# Minibinder variants against an ABM domain-containing protein

The target is an ABM domain-containing protein, or possibly a single domain of it.

Target sequence: MIVRMWEAKAEPYGFADLITWVCETALPEFEHDPLHLSSEVFSSTDHRLVVISKWRSSPQALPDPPPTLVTRPPHSWDFTQVDR

Starting binder sequence: SSKLYFAFLIVKNEDGTATLYFVYFSEKDAKKYKAGKENGNFTLVEADSAEEAKAALRELIPGLSEERADKLVDGALADPDEAASVTGELPELQ

Modelled complex:
């Protein structure tokens, strides 16, 4: 299992639109991929949006958001679970 | 009534090899993937048993060894949150 953390910083007036775009446009593209397990979306008070997606393998990249909604290009990192 | 549902897909690697991913999932997910398959680059496999799935996979991928088919099907069933996989050269993925 691979966990992809995607993180973006929104323009303040664009934050609600970024959340809507992620939930209604970007994430639905994953729902038809057999390698996709689940995705969760988290927001912060400083207008950061984090998507945690879980994949059996070979994670897909989220599409680029509308550039007017973000202060810079989004970042992503891949993780594997630490066995405890 | 206990159908088994799998999908496989082949991902090309930068070194010219390819990896075949083989996944097992629920009937609910199978219906979802069937409904959305028009844009998918995967193949659904339905079978009444693990042995039928192995036979079907070897028919769909000529040259796939019995050992690799066993690894893919048994591996996918053992951990549904993981993909079983094999890596080789196309079309010689066996």
């Amino acid at each position: 299992m691979i966990v992809r953390m995607w993180e973006a910083k929104a323009e303040p007036y664009g934050f609600a639109d970024l959340i809507t775009w992620v939930c209604e446009t970007a994430l639905p593209e994953f729902e038809h991929d057999p390698l996709h397990l689940s995705s969760e979306v988290f927001s912060s008070t400083d207008h950061r949006l984090v998507v945690i997606s879980k994949w059996r393998s070979s994670p897909q990249a989220l599409p680029d958001p509308p550039p007017t909604l973000v202060t810079r290009p989004p970042h992503s990192w891949d993780f594997t679970q630490v066995d405890r | 009534s206990s159908k088994l549902y799998f999908a496989f897909l082949i991902v090309k690697n930068e070194d010219g090899t390819a990896t075949l991913y083989f996944v097992y999932f629920s009937e609910k997910d199978a219906k979802k993937y069937k409904a959305g398959k028009e844009n998918g680059n995967f193949t659904l496999v339905e079978a009444d048993s693990a042995e039928e799935a192995k036979a079907a996979l070897r028919e769909l991928i000529p040259g796939l060894s019995e050992e690799r088919a066993d690894k893919l099907v048994d591996g996918a069933l053992a951990d549904p949150d993981e993909a079983a996989s094999v890596t080789g050269e196309l079309p010689e993925l066996q």

Every structure here is a prediction, and every statement about binding is computed from it rather than measured.

## The first helix and second strand

The first design carries K32Y, and computed binding stays about level. Lys32, in the binder's first helix, only grazes the target's Glu31. Tyrosine lies against that glutamate and hydrogen-bonds to it, backbone included, while the binder's Tyr21 gains a hydrogen bond to target Ser58. The added contacts bring no evident benefit, so the starting sequence remains the working design.

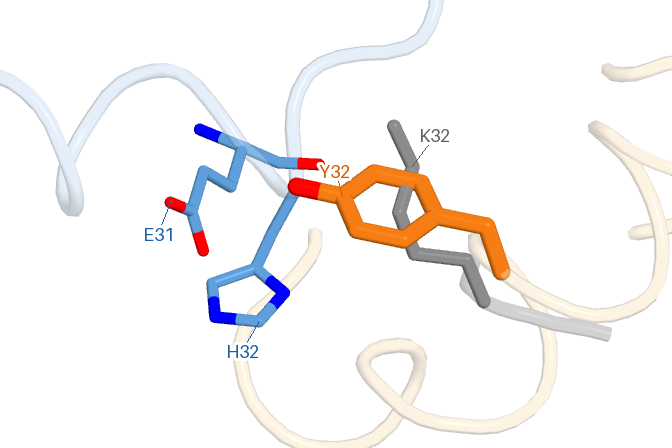
K32Y beside target Glu31 and His32, with the old side chain in gray, the new one in orange and target residues in blue. Only one of the repeated predictions is pictured each time, with dashes for its possible hydrogen bonds; the text follows the consensus of the predictions, so the two can differ.

With Y21F and Y24L together, the binder is less likely to bind, by the model. Both positions are on its second strand, where Tyr21 rests against target Leu35, Ser57 and Ser58, and Tyr24 just reaches Arg56. The variant cannot be placed reliably on the target. Each edit removes a hydroxyl near polar target residues, which may matter, but their effects cannot be separated.

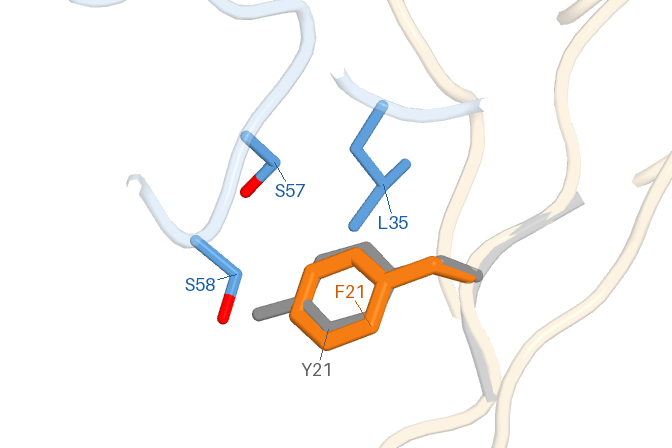
Y21F, overlaid on the working design's pose, with target Leu35, Ser57 and Ser58.

## Around the target's Arg56

Next comes A83I, and computed binding goes down. Ala83 sits in a binder loop at the fringe of target Leu35, Arg56 and Ser57. With isoleucine there is no dependable complex to inspect, though a bulky, branched side chain may crowd a spot that accommodates a methyl group.

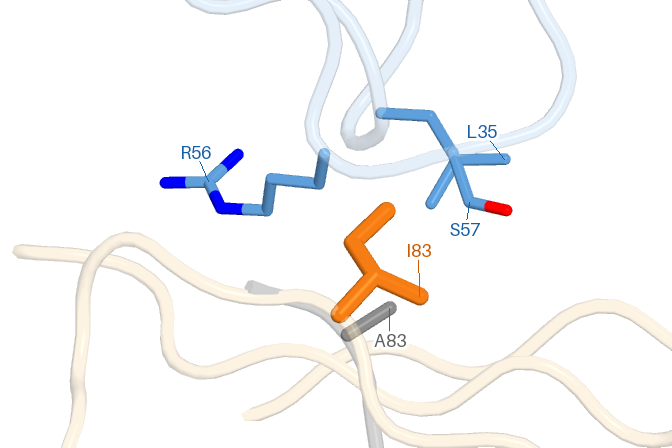
A83I, superimposed on the working design's pose, near target Leu35, Arg56 and Ser57.

Pairing Y24A with D81G lowers computed binding. Beforehand, the binder's Tyr24 brushes target Arg56, and its loop residue Asp81 brushes Met1, Leu37 and Arg56; afterwards the binding mode is uncertain. With so little direct contact at stake, the cost may lie in the binder's own structure, since alanine strips a ring from the strand and glycine can loosen the loop.

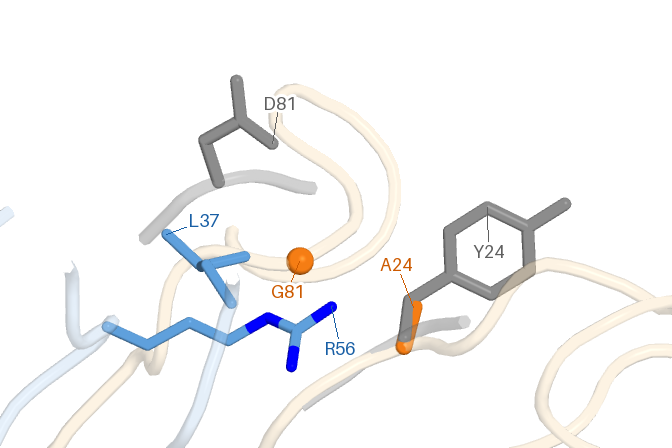
D81G and Y24A, laid onto the working design's pose, with target Leu37 and Arg56.

The design with V23Q alone is less likely to bind, by the model. Val23, on the binder's second strand, sits against target Arg56, and the glutamine variant finds no convincing placement. Valine favors strands and offers a compact nonpolar surface of the kind an arginine can lie along. A longer, polar side chain probably does both jobs less well.

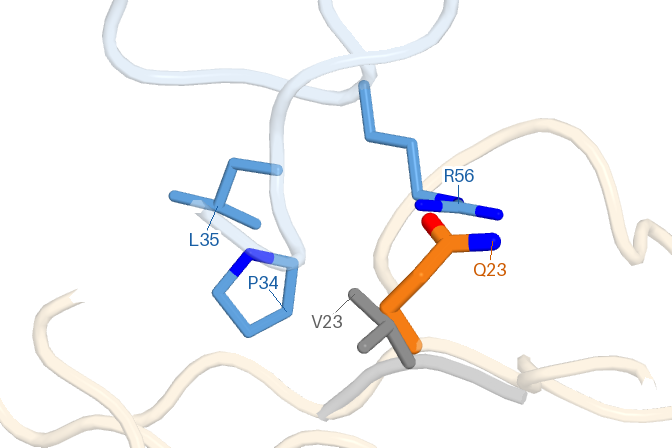
V23Q, overlaid on the working design's pose, with target Pro34, Leu35 and Arg56.

## The target loops at Pro34 and Ser58

When Y33N and P80Y go in together, computed binding drops. Tyr33, in the binder's first helix, covers target Asp33 and Pro34, while the backbone of its loop residue Pro80 hydrogen-bonds to target Arg56. The new contacts cannot be read with any confidence. Asparagine lacks the ring's broad surface, and replacing proline may relax the backbone that presents the hydrogen bond, so either edit could be responsible.

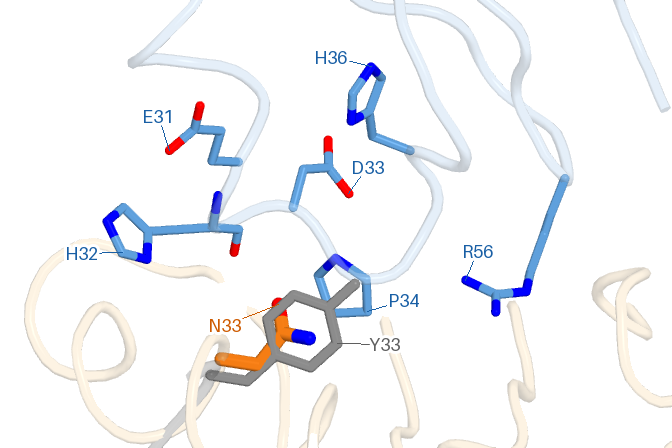
Y33N, set on the working design's pose, with target Glu31 through Pro34, His36 and Arg56.

F42L makes the design less likely to bind, by the model. From a binder loop, Phe42 leans on target Pro34, and with leucine the model no longer settles on a complex. Proline rings stack well on aromatic faces, which suggests that hydrophobicity alone is insufficient here.

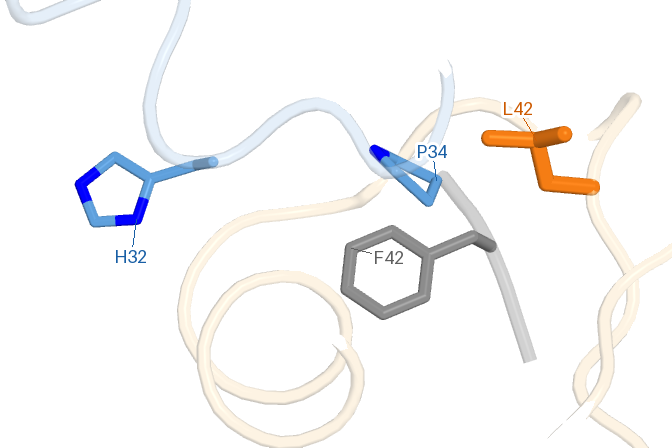
F42L next to target His32 and Pro34.

With V11K, still on the starting sequence, computed binding goes up. Val11, on the binder's first strand, scarcely reaches target Ser58, whereas lysine hydrogen-bonds to it. The binder's Tyr21 gives up its own contact with that serine. A long side chain with a polar tip seems to suit the serine better than a short hydrocarbon does, and V11K enters the working design.

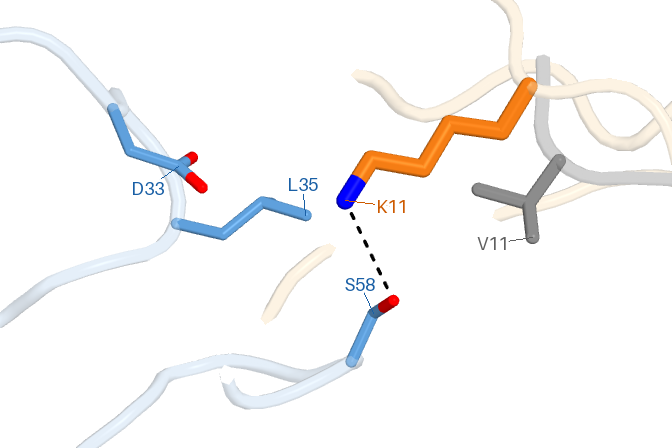
V11K with target Asp33, Leu35 and Ser58.

Adding F42Y gives a design that is more likely to bind, by the model. The binder's Tyr42 rests on target Pro34 just as phenylalanine does, so the contacts do not explain the gain. Taken with the leucine result, it suggests that the position wants an aromatic ring and welcomes a hydroxyl on it. The working design now holds V11K and F42Y.

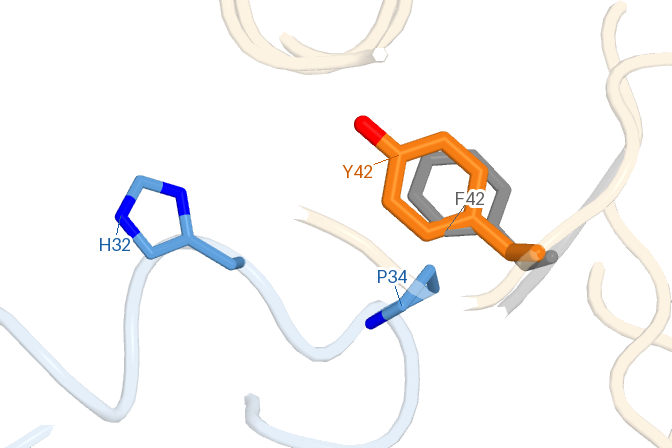
F42Y next to target His32 and Pro34.

## Polar contacts near the target's Met1 and Arg56

The next edit, E82L, sends computed binding down. Glu82, in a binder loop, hydrogen-bonds to the backbone of target Met1. A leucine side chain cannot make that bond and merely skims Met1 and Arg56. The target's amino-terminal backbone appears to prefer a polar partner, and the glutamate stays.

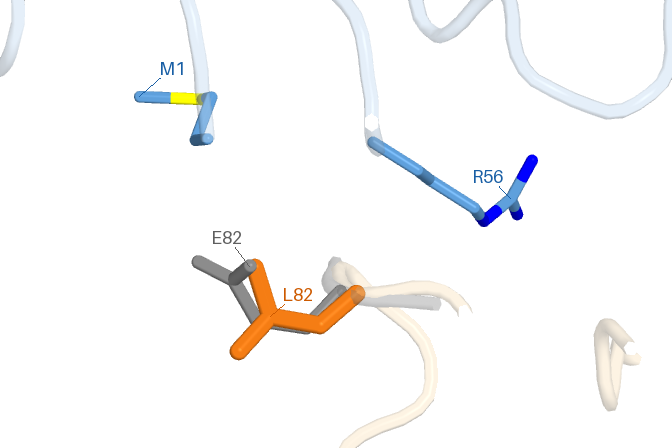
E82L near target Met1 and Arg56.

A design combining Y24K and N39K is less likely to bind, by the model. On the binder's strand, Lys24 turns a glancing contact with target Arg56 into a backbone hydrogen bond. In its helix, Asn39 lies against target His32, but Lys39 finds no lasting partner. Elsewhere, the binder's Phe25 meets target Pro34 while Tyr33 comes off it, Tyr21 leaves target Ser57, and Lys11 loses its bond to target Ser58. Extra positive charge near an arginine may unsettle the interface, though neither lysine is tested alone.

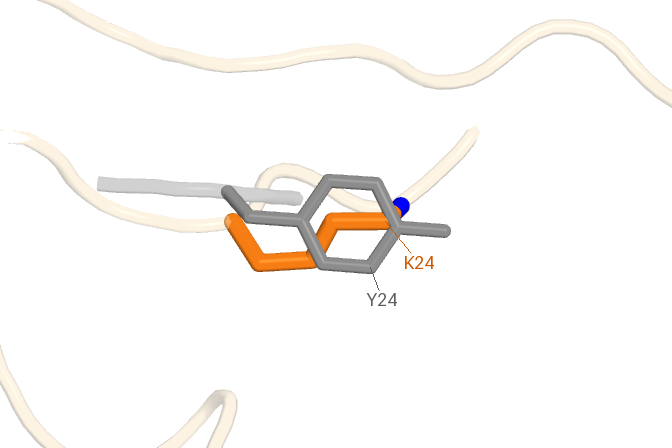
Y24K, with no target residue close enough to be drawn.

F25L and D29E arrive together, and computed binding rises. Asp29, in the binder's first helix, has no consistent contact with the target; Glu29, one methylene longer, forms a salt bridge with target Arg56. Binder strand position 25 only grazes that arginine, before and after. The binder also gains a backbone hydrogen bond from Tyr24 to Arg56, and its Tyr33 now lies against target His32 and bonds to the backbone of Asp33, although its Leu9 slips off target Pro34. The salt bridge is an appealing explanation, but the gain belongs to the pair. Both edits join the working design.

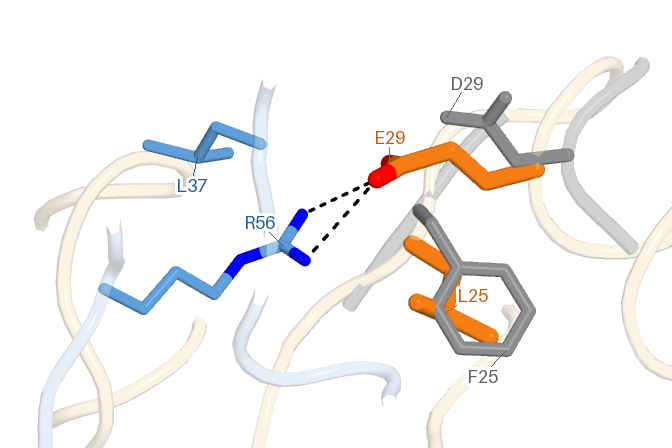
D29E and F25L with target Leu37 and Arg56.

## Across the face from Pro34 to Met1 of the target

With Y33F and A83S, the design is far less likely to bind, by the model. In the working design, Tyr33 spans target His32, Asp33 and Pro34 and hydrogen-bonds to the Asp33 backbone, while Ala83 lightly touches target Leu35, Arg56 and Ser57. The variant yields no trustworthy complex. Phenylalanine keeps the ring but lacks the hydroxyl, so a lost hydrogen bond is a plausible cause. A polar serine at position 83 could also contribute.

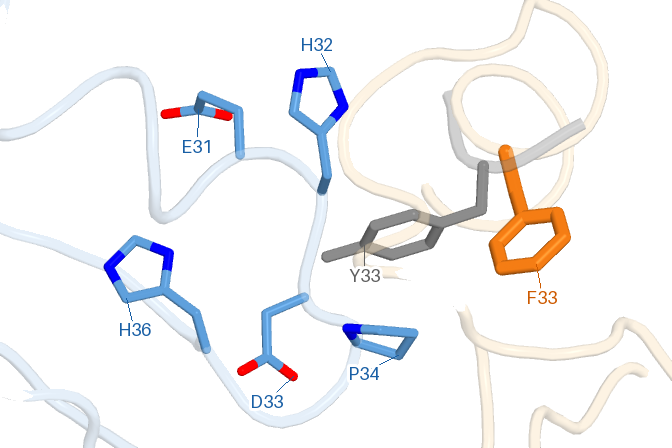
Y33F, superimposed on the working design's pose, with target Glu31 through Pro34 and His36.

A7G takes computed binding down. Ala7, on the binder's first strand, nestles against target Pro34, and glycine keeps no stable contact there. Even a methyl group seems to be a useful part of the proline's seat, and glycine's flexibility may weaken the strand as well.

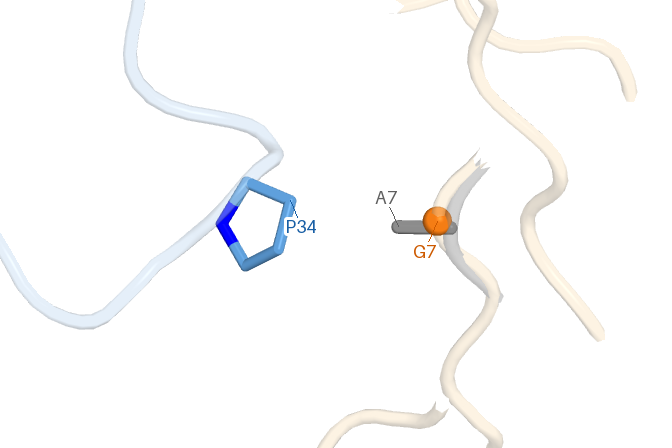
A7G beside target Pro34.

For V23E with E82Y, computed binding falls steeply. These edits replace the binder's valine against target Arg56 and its glutamate bonded to the Met1 backbone, and the model can no longer position the binder with confidence. An acid beside arginine might look attractive, but the result fits the nonpolar preference suggested by V23Q. It equally fits a need for glutamate at position 82, so neither edit can be singled out.

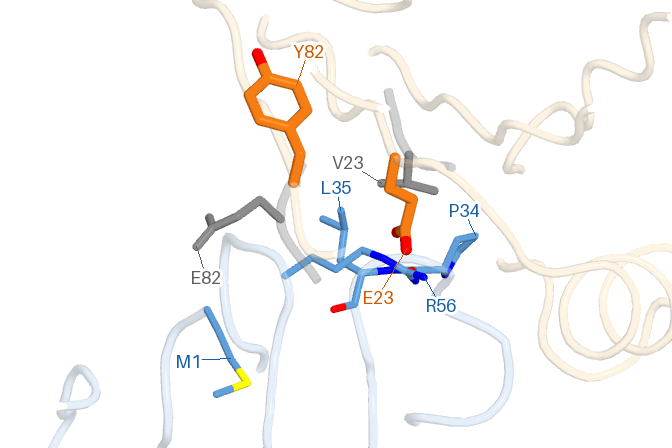
V23E and E82Y, laid onto the working design's pose, with target Met1, Pro34, Leu35 and Arg56.

Combining E29Y with E82L leaves the design much less likely to bind, by the model. Binder position 29 trades its salt bridge to target Arg56 for a faint touch on Leu37, and Leu82 rests against target Met1 without the hydrogen bond. The binder's Lys11 gains packing and a backbone bond at target Ser58, but Tyr24 loses its bond to Arg56, Tyr33 leaves target His32, and Asp81 leaves target Leu37. E82L alone costs less on an earlier working design, which hints that Glu29 matters too.

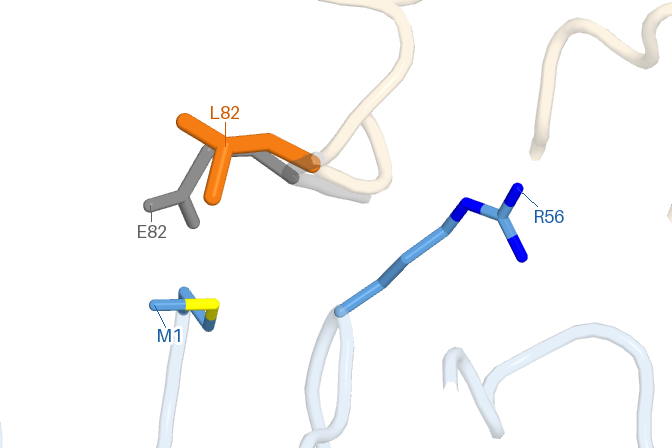
E82L with target Met1 and Arg56.

## The whole interface

The best design overall carries V11K, F25L, D29E and F42Y. By the model, it is far more likely to bind than the starting sequence, and its interface is predicted with confidence.

Final binder sequence: SSKLYFAFLIKKNEDGTATLYFVYLSEKEAKKYKAGKENGNYTLVEADSAEEAKAALRELIPGLSEERADKLVDGALADPDEAASVTGELPELQ

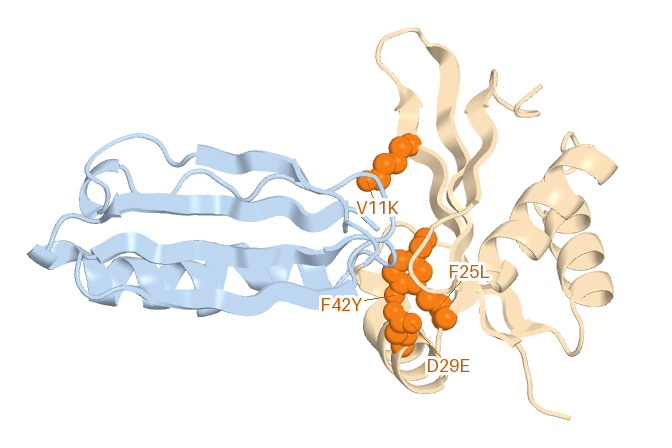
The final complex, with the target in pale blue, the binder in pale orange and the side chains changed by V11K, F25L, D29E and F42Y as orange spheres.

The predictions favor a binder that closely surrounds the target's loop from His32 to Leu35. Target Pro34 is held by a small alanine at binder position 7 and by aromatic rings at 33 and 42, preferably tyrosines, with Tyr33 also bonding to the loop's backbone. The binder's Leu9 and Tyr21 cover target Leu35, and its Asn39 meets target His32.

At the target's Arg56, they favor a compact nonpolar side chain at binder position 23 and, probably, an acid long enough to reach from position 29, supported by backbone hydrogen bonds from Tyr24 and Pro80. They also favor polar partners at target Ser58 and Met1, supplied by the binder's Lys11 and Glu82. Binder position 32 looks more tolerant: its lysine forms a salt bridge with target Glu31 in the final complex, yet tyrosine does about as well in the starting sequence.

The single edits argue against glycine at binder position 7, a longer polar side chain at 23, leucine at 42 or 82, and branched bulk at 83. The paired edits add more tentative warnings against replacing the tyrosines at 21, 24 and 33 or the glutamate at 29.